The starting design is a helical minibinder of 93 residues, set against a YCII-related domain-containing protein from an unclassified Mycobacterium.

Target: MSSDGEFDFEVMKAQGEAAGVPELYLLIMTPLPVTGSAPAVPAALEVHYAYMHRLVADGKVLAIGPCMGEPSIAGHAPVPPGFGILSVGSREEAEQIARDEPFHAMGWRHNTVMAWTPKFGSLIEVLRDAARPEE

Starting design: SKDNTLTPDETHSTLLLIALKTLKLHIEKGLGKKEAKKLVKEGFDEVKKSADEKLVDKMESAAMDAIENAGNKNPYVVAAELFKKFEKIVEAA

In silico complex, binder last:
Amino acid sequence: MSSDGEFDFEVMKAQGEAAGVPELYLLIMTPLPVTGSAPAVPAALEVHYAYMHRLVADGKVLAIGPCMGEPSIAGHAPVPPGFGILSVGSREEAEQIARDEPFHAMGWRHNTVMAWTPKFGSLIEVLRDAARPEE
Amino acid sequence: SKDNTLTPDETHSTLLLIALKTLKLHIEKGLGKKEAKKLVKEGFDEVKKSADEKLVDKMESAAMDAIENAGNKNPYVVAAELFKKFEKIVEAA
């Protein structure tokens, strides 16, 4: 708690952990500028999908997909932006997932993660239940 | 149908998936390098029946190097690196 009563994010985080609020991570995938000829998208998609299927099978992704309503940007990789919700045991693991993601490794997307505490919405109980550690 | 020969892009995709599957067996399941290289050769030889042989041979060489140098790296990262090499091979053809 700050001395003047302002928001203290470490106190908020500790309160969420004590109340059993799950720690989830947003994966934000942003297309990058590319140089040269157009990449071979079908081959790249196959590796990307295989990676995503592996994450789903391992229980590390609650939801992930492309942002298909976004306009393409000339001179950028021919992939849409992407967004996902990761359920993993640490920020370090989430960051490793982001670095190892094939479009990021290919230089087509820049991936970032943000710790996310869902607070409001009709899916709150579903998200909390899905993120709980197994016994 | 005029021709059912794989295009360079189809060849790229097909060979990359064979390589990824083999890299997963090698890195994650402990398949030895010799056996992994044998699987790549067998799979690439099958694709060669329907694809440009010189293209497949160059991609095979890159895939064999990827297996040799993979160590304990994430197989999806190795495949992404291999994708970039395959892309250059296709462009140079």
């Amino acid at each position: 708690m700050s001395s003047d009563g302002e928001f203290d994010f470490e106190v908020m985080k500790a309160q969420g952990e004590a109340a059993g609020v799950p720690e989830l991570y947003l994966l934000i995938m942003t297309p990058l500028p590319v140089t040269g000829s157009a990449p071979a998208v079908p081959a790249a998609l196959e590796v990307h999908y295989a990676y995503m299927h592996r994450l789903v099978a391992d229980g590390k992704v609650l939801a992930i997909g492309p942002c298909m309503g976004e306009p393409s940007i000339a001179g950028h990789a021919p992939v849409p932006p992407g967004f996902g919700i990761l359920s993993v045991g640490s920020r370090e693991e989430a960051e490793q997932i982001a670095r190892d993601e094939p479009f990021h490794a290919m230089g087509w997307r820049h991936n970032t993660v943000m710790a996310w505490t869902p607070k409001f919405g009709s899916l709150i109980e579903v998200l909390r239940d899905a993120a709980r550690p197994e016994e | 149908s005029k021709d059912n020969t794989l295009t360079p892009d189809e060849t790229h995709s097909t060979l990359l998936l064979i390589a990824l599957k083999t890299l997963k067996l090698h890195i994650e399941k402990g398949l030895g390098k010799k056996e992994a290289k044998k699987l790549v050769k067998e799979g690439f030889d099958e694709v060669k029946k329907s694809a440009d042989e010189k293209l497949v041979d160059k991609m095979e060489s890159a895939a064999m190097d990827a297996i040799e140098n993979a160590g304990n790296k994430n197989p999806y990262v190795v495949a992404a690196e291999l994708f970039k090499k395959f892309e250059k091979i296709v462009e140079a053809a």

Every structure and outcome here comes from computation, so effects on binding are informed guesses rather than measurements.

The binder sits on helices 1 and 4. From helix 1, H12, S13, L16 and L17 cover the target's A43, E46 and V47, while K24 and E28 lie near target R54. From helix 4, Y76 rests on target A50, Y51 and R54, A80 on target P102 and M106, and K84 on target M106. The binder's F83 fills a hydrophobic patch formed by target A40, A43, A44, M106 and W108, and its N74 and V77 meet target D100. Each candidate is compared with its parent, the best design up to that point.

Consider D9E + H12F. Does it raise, lower or preserve predicted binding?

Result: it raises it. The binder's H12 lies against target A43, and F12 reaches A40 as well, plausibly because a nonpolar ring suits these small, greasy side chains. Position 9 only trades a glancing contact with target A40 for one with P39. Their separate effects are unknown, and both mutations carry forward.

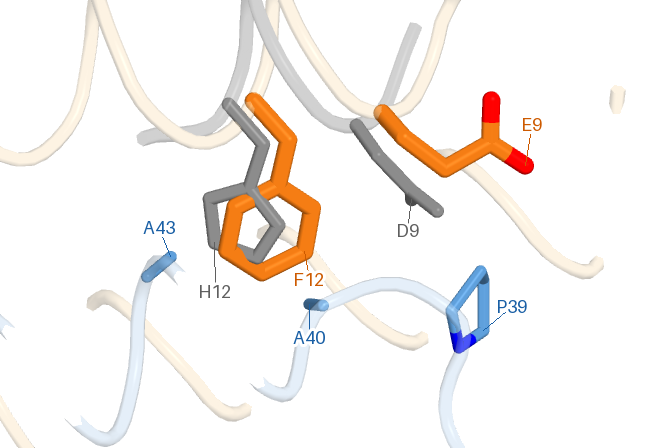
H12F and D9E beside target P39, A40 and A43, with old side chains gray, new ones orange and target residues blue. Here and below, any dashes link polar atoms that lie close in one sampled model; some don't hold up in repeat predictions, and the text doesn't count them.

Is Y76D + E87Q predicted to bind less or more avidly than the parent?

Result: far less avidly. The binder no longer settles into a reliable position. Y76D removes a broad ring from target A50, Y51 and R54, whereas E87 only brushes target A38. That makes position 76 the likelier cause, though the pair leaves it unproven.

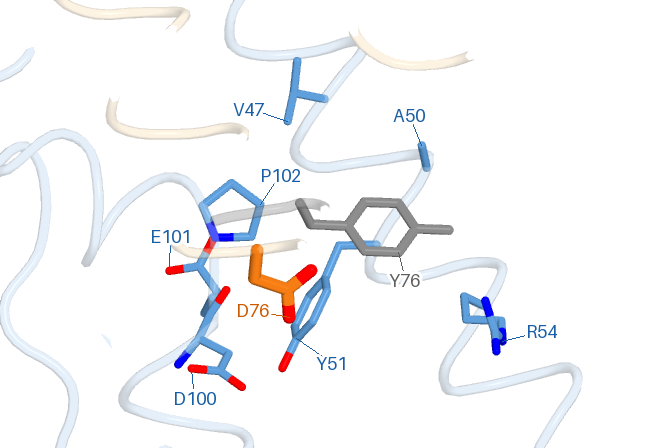
Y76D overlaid on the parent's pose, near target A50, Y51 and R54.

How should Y76D + F83Y rank against the parent in predicted binding?

Result: far below it. Again the placement is too uncertain to read new contacts. Both aromatic residues on the binding face of helix 4 change at once: one loses its ring, and the other brings a hydroxyl to the hydrophobic patch around target M106 and W108. This parent apparently cannot absorb the combination.

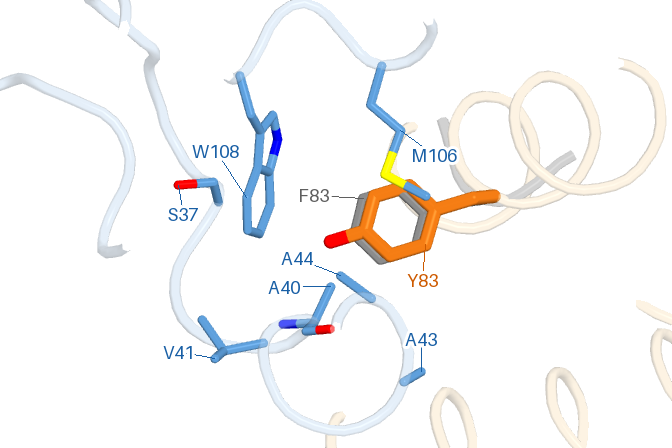
F83Y among target A40, A43, A44, M106 and W108.

True or false: with Y76W + K84I, the binder is no longer expected to bind as well as the parent.

Result: true, and by a wide margin. No dependable arrangement emerges. Tryptophan keeps position 76 aromatic but may be too bulky beside target Y51 and R54, while isoleucine replaces the flexible lysine lying on target M106. Extra hydrophobicity is not enough here.

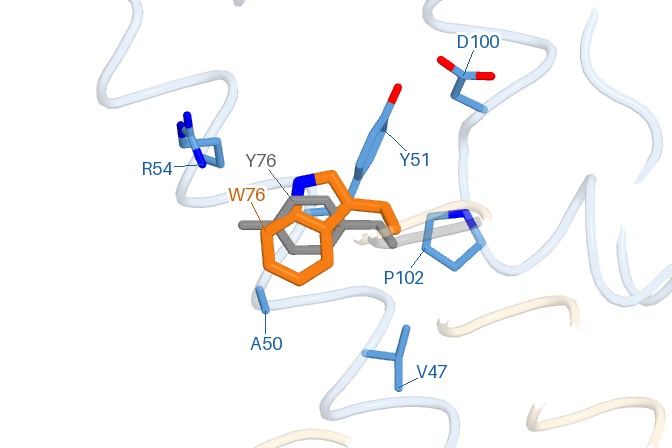
Y76W beside target A50, Y51 and R54.

Is predicted binding enhanced by Y76W + K84F?

Result: no, it is greatly diminished. Offering target M106 a ring instead of isoleucine still leaves the binder without a clear placement. Suspicion falls on the shared Y76W, although both candidates also give up the binder's K84.

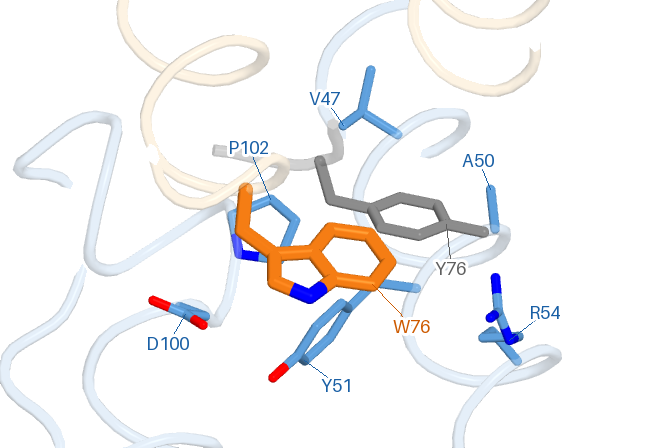
Y76W overlaid on the parent's pose, with target A50, Y51, R54 and P102.

Does F12Q + S13E + K38R + A92N outperform the parent in predicted binding?

Result: no, it badly underperforms. Q12 loses the ring's hold on target A40 and A43. Position 13 leaves target A43 for A50 and a hydrogen bond with H53, but its new negative charge sits near target E46. The binder's N74 and A80 also lose contact with target D100 and A105, respectively, suggesting that the whole binder has shifted. Positions 38 and 92 have no lasting target contact before or after.

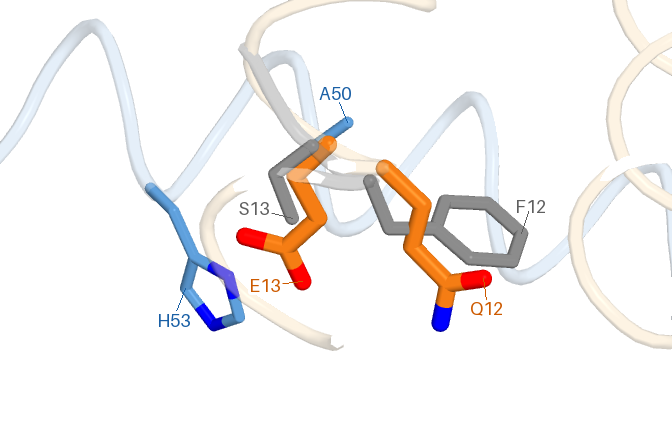
S13E and F12Q with target A50 and H53, the old binder overlaid on the new pose.

Consider L20H + Y76D + F83Y + K84V. Does predicted binding rise, fall or hold?

Result: it rises. D76 keeps contact with target A50 and Y51, and adds a hydrogen bond to the Y51 backbone and a salt bridge with R54. Y83 gives up target A40 and A43 but stays on A44, M106 and W108, and hydrogen-bonds to the P39 backbone, a natural job for its hydroxyl. H20 rests on target V47, where leucine only grazed A50, and V84 lightly meets target A105 and M106.

The neighbors adjust too. The binder's N74 now hydrogen-bonds to target R54, its F12 gains target P39 and its L17 gains target A43, while its F12, S13 and L16 each give up some packing.

Y76D + F83Y alone fares very poorly on the same parent, so L20H, K84V or both make the difference, perhaps by letting the helices seat differently. All four mutations carry forward.

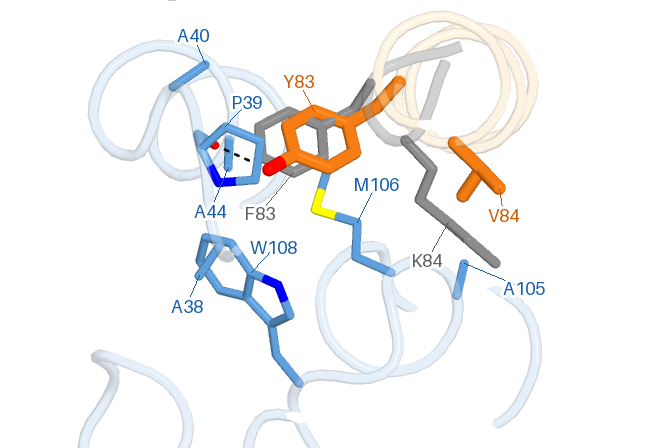
F83Y and K84V near target P39, A44, A105, M106 and W108.

Does the model have L17N binding less or more avidly than the parent?

Result: much less avidly. The binder's L17 lies against target A43 and E46, and with asparagine the complex has no well-defined arrangement. A shorter, polar side chain probably cannot replace that nonpolar packing.

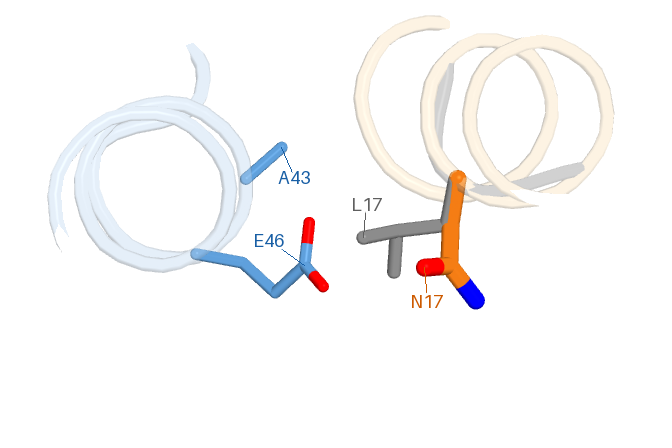
L17N overlaid on the parent's pose, beside target A43 and E46.

Where should K34E rank against the parent in predicted binding?

Result: above it. Position 34 is on the binder's helix 2, and neither lysine nor glutamate there keeps in touch with the target. The charge reversal might act through the binder's own fold or overall charge, but the contacts do not explain the gain. K34E carries forward.

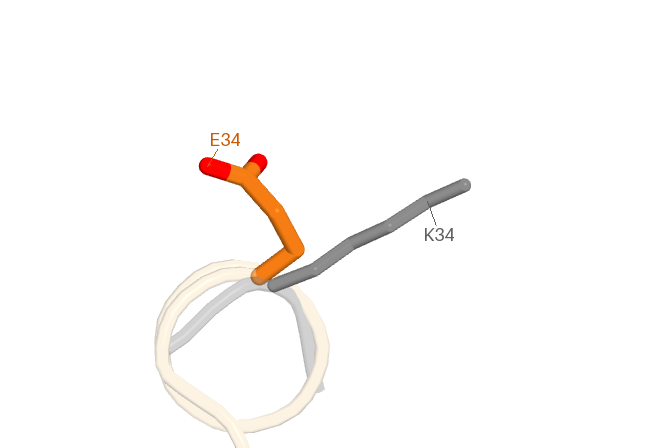
K34E, with no target residue close enough to show.

True or false: L17I + N74V + Y83H + V84Q is predicted to bind less well than the parent.

Result: true, much less well. The model cannot place this binder with any certainty. V74 cannot make asparagine's side-chain hydrogen bond to target R54, and H83 is probably too short to reach the target's P39 backbone. Isoleucine also reshapes the side chain facing target E46, and glutamine adds polarity beside target M106. The blame cannot be divided.

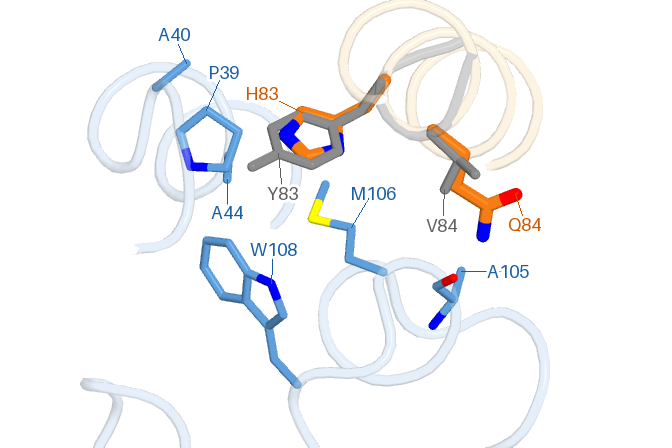
Y83H and V84Q overlaid on the parent's pose, near target P39, A44, M106 and W108.

Does E9F + N74A enhance predicted binding?

Result: no, it sharply diminishes it. In this parent, E9 lies along target P39 and A40 and hydrogen-bonds to the A40 backbone, while N74 bonds to target R54. The mutations remove polar side chains at opposite ends of the interface, and no convincing binding mode remains. Either loss could matter.

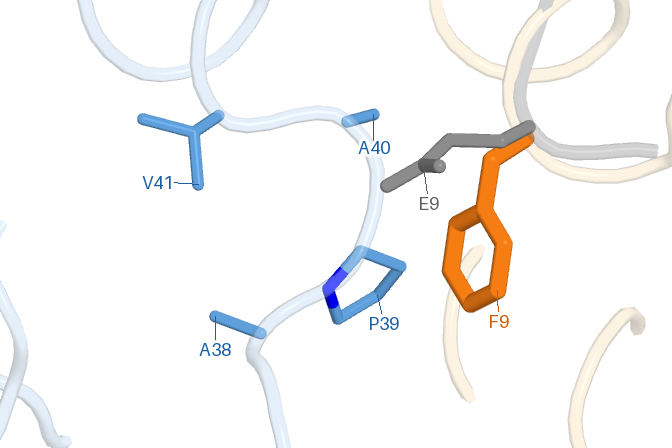
E9F overlaid on the parent's pose, beside target A38, P39, A40 and V41.

Is L16F expected to outperform the parent at binding?

Result: no, it falls far short. The binder's L16 sits against target A43, and with phenylalanine its docking becomes uncertain. Both side chains are hydrophobic, so the likely problem is shape: a rigid ring may not fit between closely packed helices.

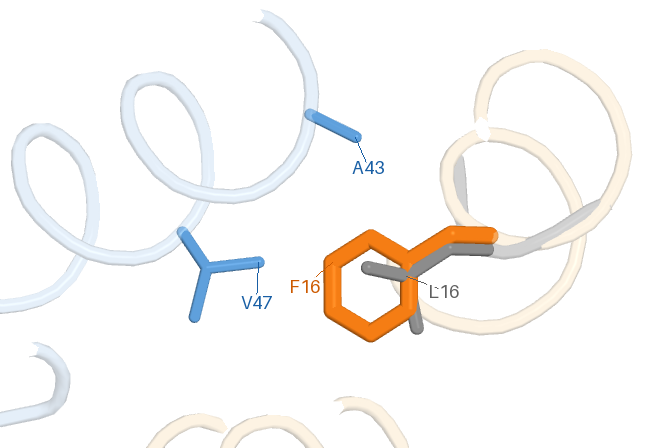
L16F overlaid on the parent's pose, near target A43 and V47.

Take S13A + A80L. Does it raise, lower or preserve predicted binding?

Result: it lowers it steeply, leaving no trustworthy placement. The binder's S13 only skims target A40 and A43, whereas its A80 sits directly against target P102. Crowding by leucine is the more natural explanation, though S13A may contribute.

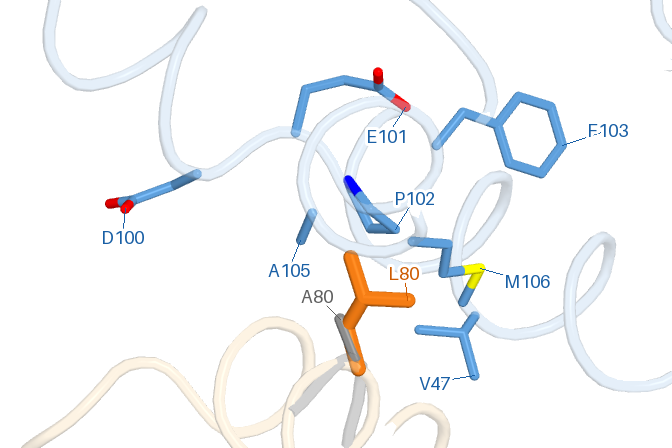
A80L overlaid on the parent's pose, near target V47, P102, A105 and M106.

Is A80D predicted to bind less or more avidly than the parent?

Result: far less avidly, again with no settled position. Aspartate puts a larger, charged group where alanine meets target P102, not far from the acidic target D100 and E101. Taken with the leucine candidate, this suggests that position 80 has room for little more than a methyl group.

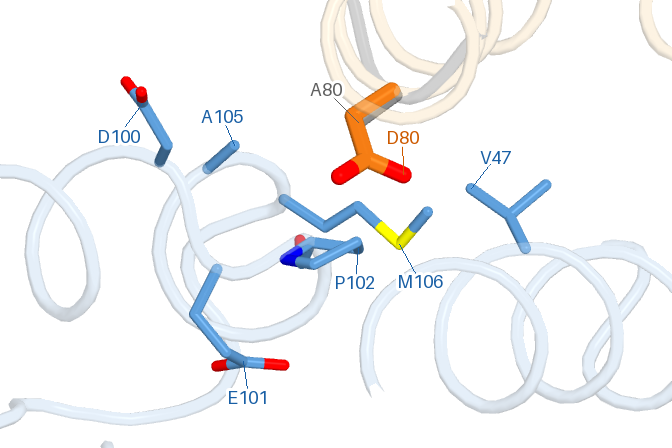
A80D overlaid on the parent's pose, near target D100, E101 and P102.

How does P75V rank against the parent in modelled binding?

Result: well below it. Proline, at the start of helix 4, presses on target R54, but valine hardly reaches it. The binder's N74 loses its hydrogen bond to that arginine, and its V77 loses target Y51. Farther along, its A80 and V84 gain packing on target M106 and its Y83 on target A40, without making up the loss. Proline's rigidity may hold this end of the helix in place.

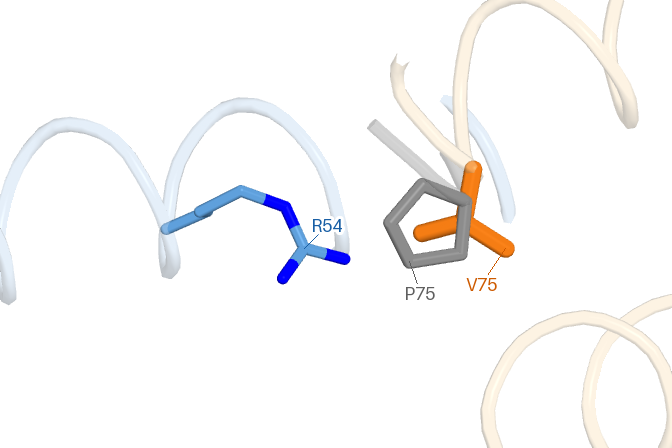
P75V next to target R54.

True or false: with E28D + E87Q, predicted binding falls below the parent's.

Result: false, it improves. The shorter D28 keeps the salt bridge with target R54, and the neutral Q87 rests on target P39 just as glutamate does. With the contacts unchanged, the reason for the gain is unclear, and neither mutation can take sole credit. Both are kept.

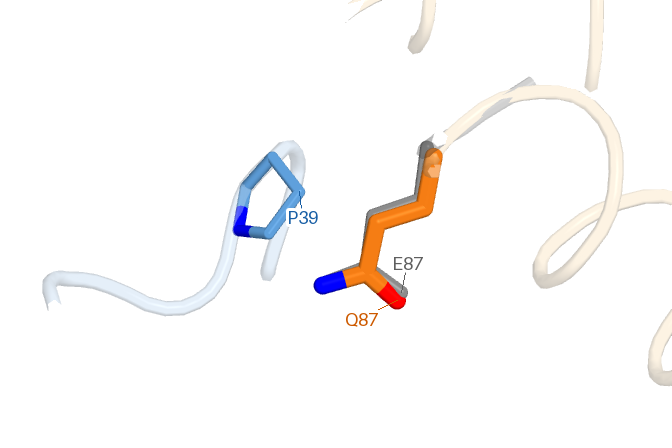
E87Q next to target P39.

That candidate is the best overall, carrying D9E + H12F + L20H + E28D + K34E + Y76D + F83Y + K84V + E87Q. It is predicted to bind far better than the starting design, and its interface is modelled with confidence.

Final design: SKDNTLTPEETFSTLLLIAHKTLKLHIDKGLGKEEAKKLVKEGFDEVKKSADEKLVDKMESAAMDAIENAGNKNPDVVAAELYVKFQKIVEAA

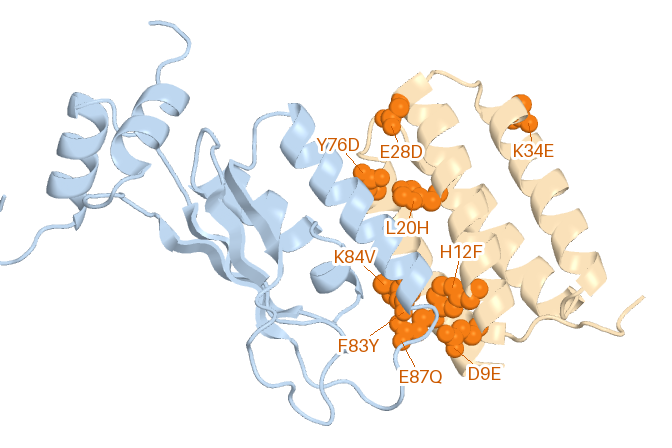
The final complex, with the target pale blue, the binder pale orange and side chains that differ from the start as orange spheres.

For this target, the predictions favor a close-fitting, largely nonpolar middle with polar contacts at both ends. At one end, target R54 is met by acidic side chains at binder positions 28 and 76, a hydrogen bond from N74 and a rigid P75. At the other, the binder's E9 and Y83 hydrogen-bond to the target backbone at A40 and P39, respectively, with F12 and Q87 packed alongside and the Y83 ring on target A44, M106 and W108. In between, the favored binder residues are leucines at 16 and 17, histidine at 20 against target V47 and a small alanine at 80 against target P102.

The predictions argue against a ring at 16, a short polar residue at 17, bulk or charge at 80 and valine at 75. Less certainly, they disfavor tryptophan at 76, an acid at 13 and loss of the polar side chain at 74. They also favor treating D76 and Y83 as part of a set, since that pair improves predicted binding only in the company of H20 and V84.